# Fitting a minibinder to the UPF0125 protein HRUBRA_00665

A surface that mixes nonpolar side chains, exposed backbone and positive charge poses a chemical problem: a binder must cover the greasy parts while compensating the polar groups it takes away from water. The site on HRUBRA_00665, a UPF0125 protein from Gammaproteobacteria, presented such a mixture.

Target sequence: MSDGKLIAVEVAYALPERQLIVPLEVTAGTTALEAAQQSGIEQEFPGLVIDAGTHLGVFGQAVPPQQPLKAGDRVEIYRGLKADPKAARKARAEKAKARRAGEDGAEEP

Starting binder: QDYLEDYPGAQVLDLEDKDDGIEIVALSSRARYGPNIRVTRLGDDLYLVVFRFTDDDEAFDFAEALNDAFEKRFQ

Backbone model:
Amino acid sequence: MSDGKLIAVEVAYALPERQLIVPLEVTAGTTALEAAQQSGIEQEFPGLVIDAGTHLGVFGQAVPPQQPLKAGDRVEIYRGLKADPKAARKARAEKAKARRAGEDGAEEP
Amino acid sequence: QDYLEDYPGAQVLDLEDKDDGIEIVALSSRARYGPNIRVTRLGDDLYLVVFRFTDDDEAFDFAEALNDAFEKRFQ
């Protein structure tokens, strides 16, 4: 009977070196956060913690963690930057300055 | 080249130093092919996109703009 009570969804997470999409069936009314937690994807990535503060999306649109899902939805788990662009800019500028001490000065940080 | 209009809401995953530039790796719901862009489709509306820049300031400006736009979606 309750086949109409289960919906097929997916949960996705990506790092530059590893990307995973987990298909799963959940009860109708399951939220984005609940599906992400039920998927087991957290155990596939060391350091990934999925809680109420986790940024979640569905097909590229930000959703609150309590967003109920529809059949065919894919929950996307986003995390903070692995590399901060401002910090990376500073680090590269410092490398260029050190290298430039030998008069290699065409490069701009 | 201003990729921001083509990649609204993309998440910067990493910046990699290369011998002749910087590669920016992003997760995006959209993709547009270009001469310095490599796209791997992971699923419907989910793409791993690598942008290659030879100018450091352009690379960092783009990565910072992408990150700022991404963070605003959750404010």

In the starting model, the binder's strands lay against target Ala14, Pro16 and Gln19, while its helix ran from target Arg92 and Arg89, past Pro85, to Tyr78 and His55. All structures and outcomes here were computed, and none was tested experimentally. Each step applied one or more swaps to the reference, the best design up to that point.

## The strands and their neighbors

Step 1 introduced Q11A/D17E/L46T and was strongly disfavored by the calculation. In the binder's first strand, Gln11 had rested on target Tyr78 and hydrogen-bonded to the backbone of Arg79, while Asp17 had paired with target Arg92 and Lys95. Binder Leu46, in the fourth strand, had covered target Ile21, Arg74 and Glu76. The variant could not be placed reliably on the target, and no single swap could be blamed.

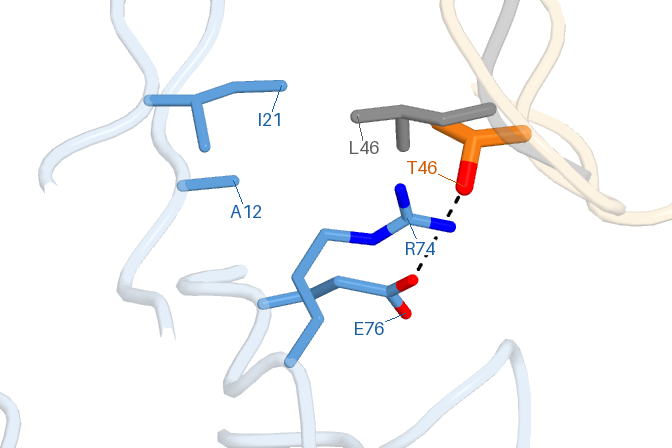
The L46T swap beside target Ile21, Arg74 and Glu76, with the old side chain gray, the new one orange and target residues blue. Only one of the repeated predictions is pictured each time, with dashes for its possible hydrogen bonds; the discussion ignores those that don't recur across predictions.

Step 2, L13V/N67G, was predicted to bind worse. Leu13 in the binder's first strand had nestled against target Ala14, Leu15 and Pro16, whereas the shorter valine only grazed the surface. Glycine in the helix gave up the contact of binder Asn67 with target Pro85. A new salt bridge from binder Glu71 to target Arg79 apparently did not offset the looser packing or a more flexible helix.

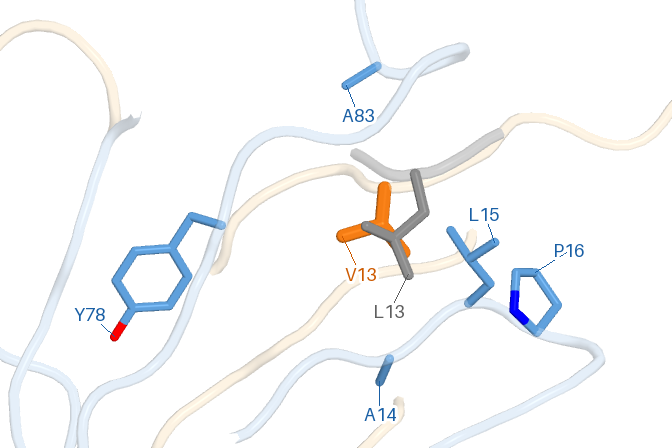
L13V among target Ala14, Leu15, Pro16, Tyr78 and Ala83.

In step 3, Q11W/L27S/D56Y was predicted to diminish binding. Besides replacing binder Gln11, it removed second-strand Leu27 from target Ala14 and took away the helix carboxylate that had paired with target Arg92. Any of these might have mattered, but the model offered no trustworthy arrangement for the new side chains.

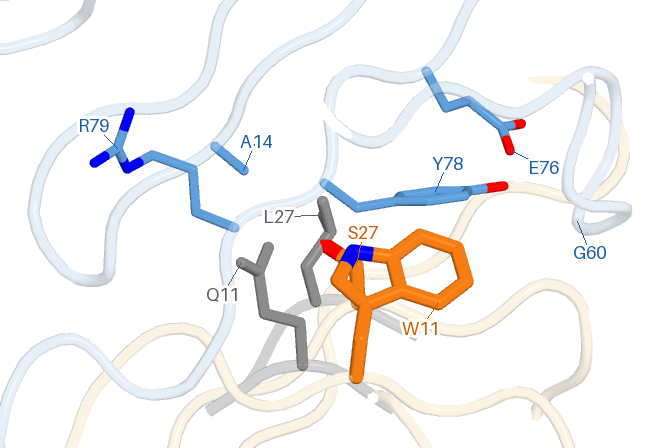
Q11W and L27S near target Ala14, Tyr78 and Arg79.

## The edges of the site

Step 4 combined D17E/K72R, which the calculation favored, and this design became the reference. Binder Glu17 kept the salt bridges to target Arg92 and Lys95 and also lay against Arg92, plausibly through its extra methylene. Binder Leu13 gained a backbone hydrogen bond to target Arg79. Helix position 72 made no persistent contact before or after, so Glu17 was the likelier contributor, although the swaps were not separated.

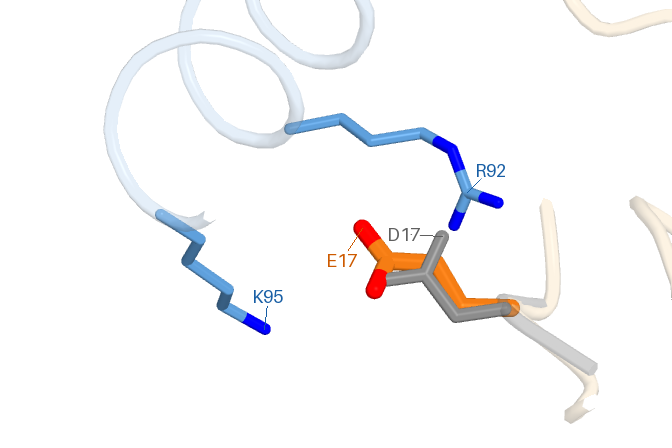
D17E beside target Arg92 and Lys95.

R73M, in step 5, was predicted to boost binding and was carried forward. Near the end of the binder's helix, Arg73 had hydrogen-bonded to the backbone of target Gly60. Methionine instead settled against target Gln61 and Ala62. A flexible nonpolar chain may have suited this spot because it covered the surface without the cost of desolvating a charge.

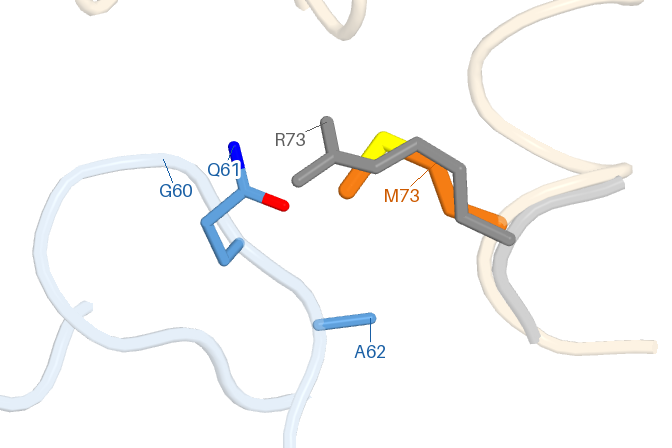
R73M next to target Gly60, Gln61 and Ala62.

## The helix face and the sheet

The calculation heavily disfavored step 6, L48A/F60N/M73V. Phe60 on the binder's helix had lain across target Ala88, Arg89 and Arg92, and Met73 against target Gln61 and Ala62, while fourth-strand Leu48 had only brushed target Pro16 and Gln19. No dependable complex emerged. Losing an aromatic ring that could cover the arginine stems was one plausible cause, but all three side chains had shrunk.

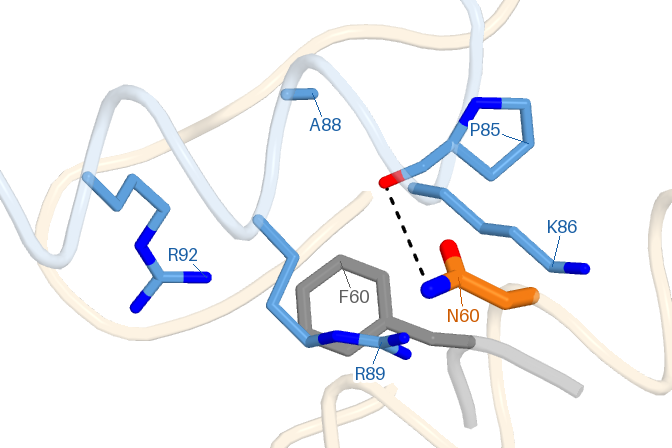
F60N with target Pro85, Ala88, Arg89 and Arg92.

Step 7 made the single swap D14Y and was predicted to bind worse. Both aspartate and tyrosine at this first-strand position touched target Pro16, so the contacts did not explain the difference.

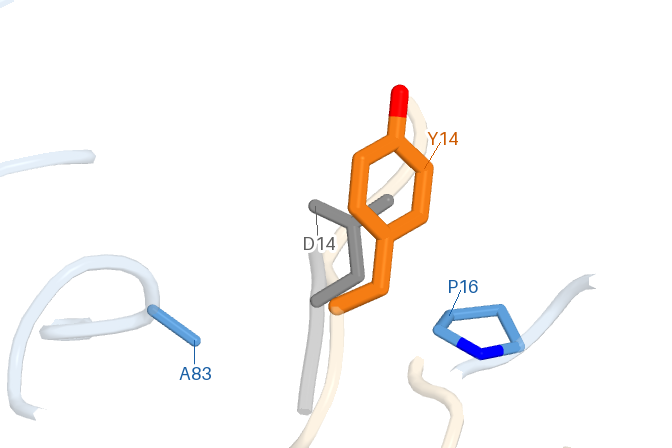
D14Y near target Pro16 and Ala83.

With L42T in step 8, predicted binding diminished sharply. Threonine in the binder's third strand still met target Gln19, as leucine had. Elsewhere, however, binder Glu17 and Ile22 lost their packing against target Arg92, and binder Phe74 lost target Leu56. The smaller, more polar side chain may have changed how the whole binder sat, even though its local contact survived.

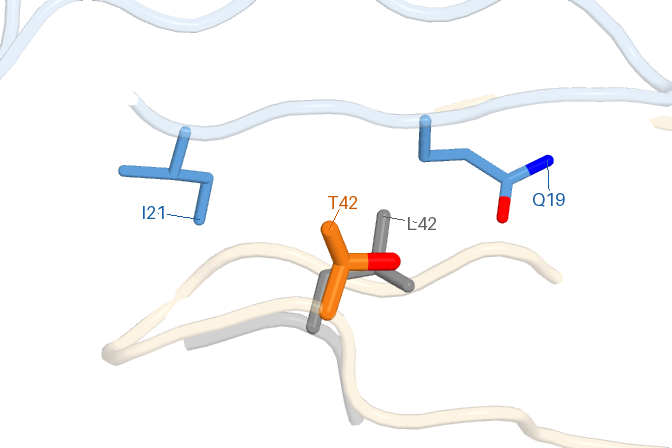
L42T beside target Gln19 and Ile21.

Step 9, A26L/G43A/V50R, was predicted to bind better and became the reference. In the binder's fourth strand, Val50 had made no lasting contact, whereas arginine reached the backbone of target Pro16 with a hydrogen bond. Second-strand position 26 stayed off the interface, and third-strand position 43 still only skimmed target Ile21 and Arg74. Binder Leu15 gained target Ala83 as binder Leu13 lost target Ala14. The benefit could be assigned only to the swaps together.

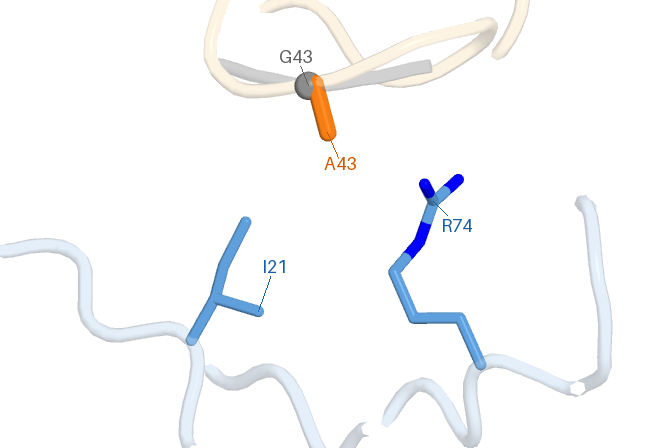
G43A near target Ile21 and Arg74.

Step 10 applied R50A alone, and the calculation disfavored it. Alanine could not reach the backbone of target Pro16, and a new contact between binder Leu48 and target Gln19 did not compensate. This supported a role for binder Arg50, probably as a long hydrogen-bond donor, which neither alanine nor valine could be.

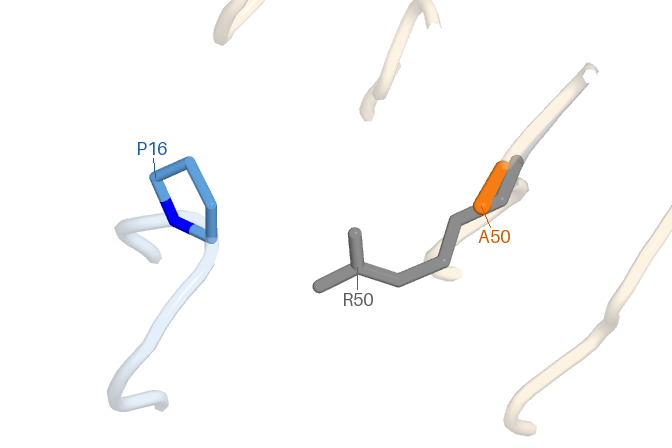
R50A beside target Pro16.

## The basic helix and the loop before it

In step 11, I22D/E64V/F70E was predicted to bind far worse. Ile22 in the binder's second strand had leaned on target Arg92. On the binder's helix, Glu64 had touched target Pro85 and Lys86 and paired with Arg89, while Phe70 had met target Tyr78. The variant's placement was too uncertain to interpret, but adding net negative charge at the expense of these contacts did not appear to suit even a basic site.

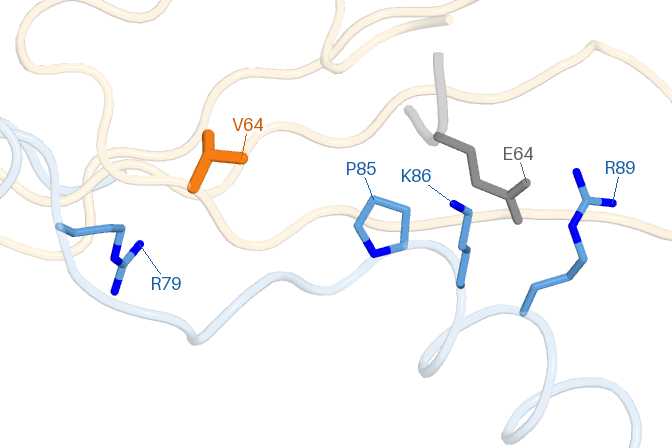
E64V, with the variant laid onto the earlier design's pose, near target Pro85, Lys86 and Arg89.

Q11F/D44E followed in step 12 and was predicted to diminish binding. Binder Phe11 contacted target Tyr78 and Leu81 but lacked glutamine's hydrogen bond to the backbone of target Arg79. In the binder's loop, Glu44 preserved aspartate's main-chain bond to target Arg74. The lost hydrogen bond was thus the more visible explanation, though not an isolated one.

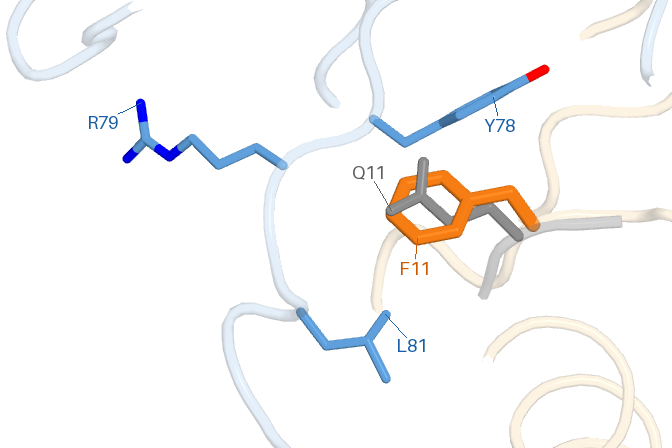
Q11F with target Tyr78, Arg79 and Leu81.

Step 13, E17Q/L42R/D57G, was strongly disfavored by the calculation. Binder Gln17 reduced a salt bridge with target Arg92 to a hydrogen bond, and Gly57 in the helix forfeited the ion pair with target Arg89. Binder Arg42 still touched target Gln19. Every swap made the binder less negative, which probably weakened its attraction to the target's basic helix.

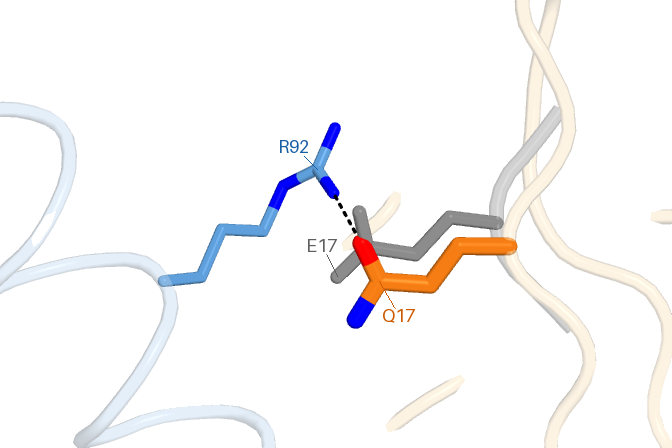
E17Q beside target Arg92.

For step 14, Q11A/L13F, the prediction was much worse binding. Binder Ala11 still touched target Tyr78 but lost the hydrogen bond to Arg79. Binder Phe13 kept its own backbone bond to that arginine, yet contacted target Ala14 in place of Leu15 and Pro16. The binder's Leu15 also left target Ala83 and Pro85, and its Asp68 lost a salt bridge to target Lys86. Despite some new contacts elsewhere, the pattern suggested a poorly seated first strand.

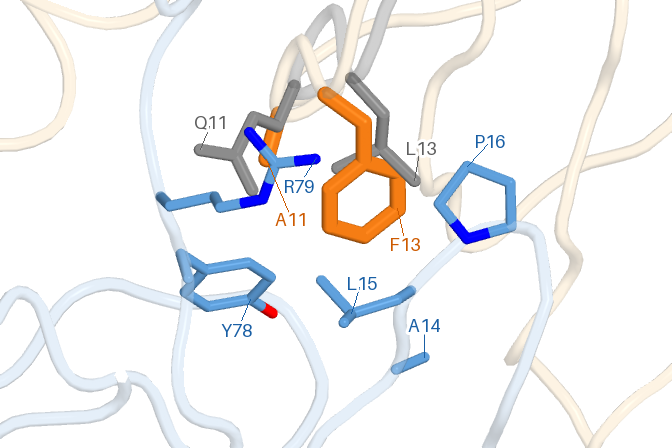
L13F and Q11A among target Ala14, Leu15, Pro16, Tyr78 and Arg79.

Step 15 introduced L15K, which the calculation disfavored. Binder Leu15 had covered target Ala83 and Pro85, whereas lysine found no stable partner. Binder Ala63 and Asp68 also lost touch with target Pro85 and Lys86, respectively. A positive charge was probably a poor match for a nonpolar patch bordered by basic residues.

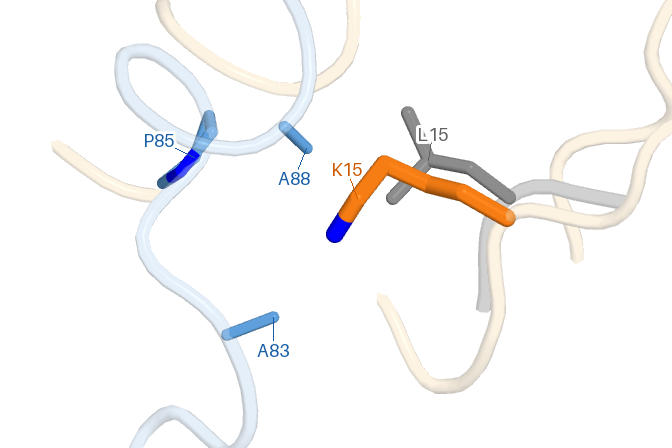
L15K near target Ala83, Pro85 and Ala88.

## The aromatic patch

In step 16, F70Y/F74H was predicted to diminish binding greatly. On the binder's helix, Tyr70 retained the contact with target Tyr78 and added a hydrogen bond to target His55. Binder His74 stayed against target His55, Ala62 and Tyr78 but no longer reached Leu56, and the salt bridge from binder Asp68 to target Lys86 disappeared. Both rings had become more polar, so the new bond may not have repaid the cost of burying them.

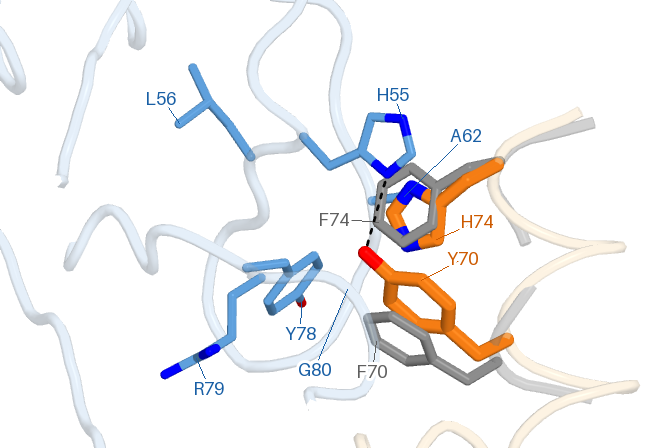
F74H and F70Y with target His55, Leu56, Ala62 and Tyr78.

## The whole interface

The best design was the reference from step 9, carrying D17E/A26L/G43A/V50R/K72R/R73M. It was predicted to bind far better than the starting binder, and its interface was modelled with confidence.

Final binder: QDYLEDYPGAQVLDLEEKDDGIEIVLLSSRARYGPNIRVTRLADDLYLVRFRFTDDDEAFDFAEALNDAFERMFQ

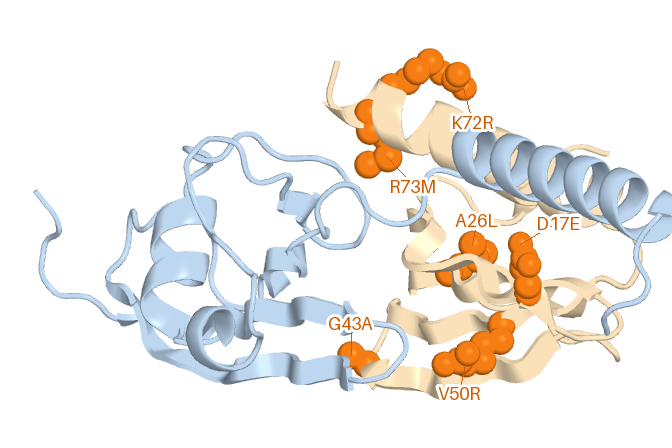
The final complex, with the target pale blue, the binder pale orange and side chains that differ from the start as orange spheres.

Against the target's basic helix, the predictions favored a binder with acids at positions 17, 56, 57, 61, 64 and 68, alongside nonpolar Ile22 and Phe60. They favored leucine at binder positions 13, 15 and 42, facing target Pro16, Pro85 and Gln19, respectively. Exposed target backbone was best met by the hydrogen-bond donors Gln11 and Arg50, and the region around target Ala62 and Tyr78 by the binder's nonpolar Phe70, Met73 and Phe74.

Single swaps directly supported binder Asp14, Leu15, Leu42, Arg50 and Met73, while the other preferences rested on combined swaps or modelled contacts alone. The changes to avoid, according to the predictions, were removing acids that paired with target arginines, making nonpolar contacts polar or charged, and resizing the side chains at binder positions 11 and 13.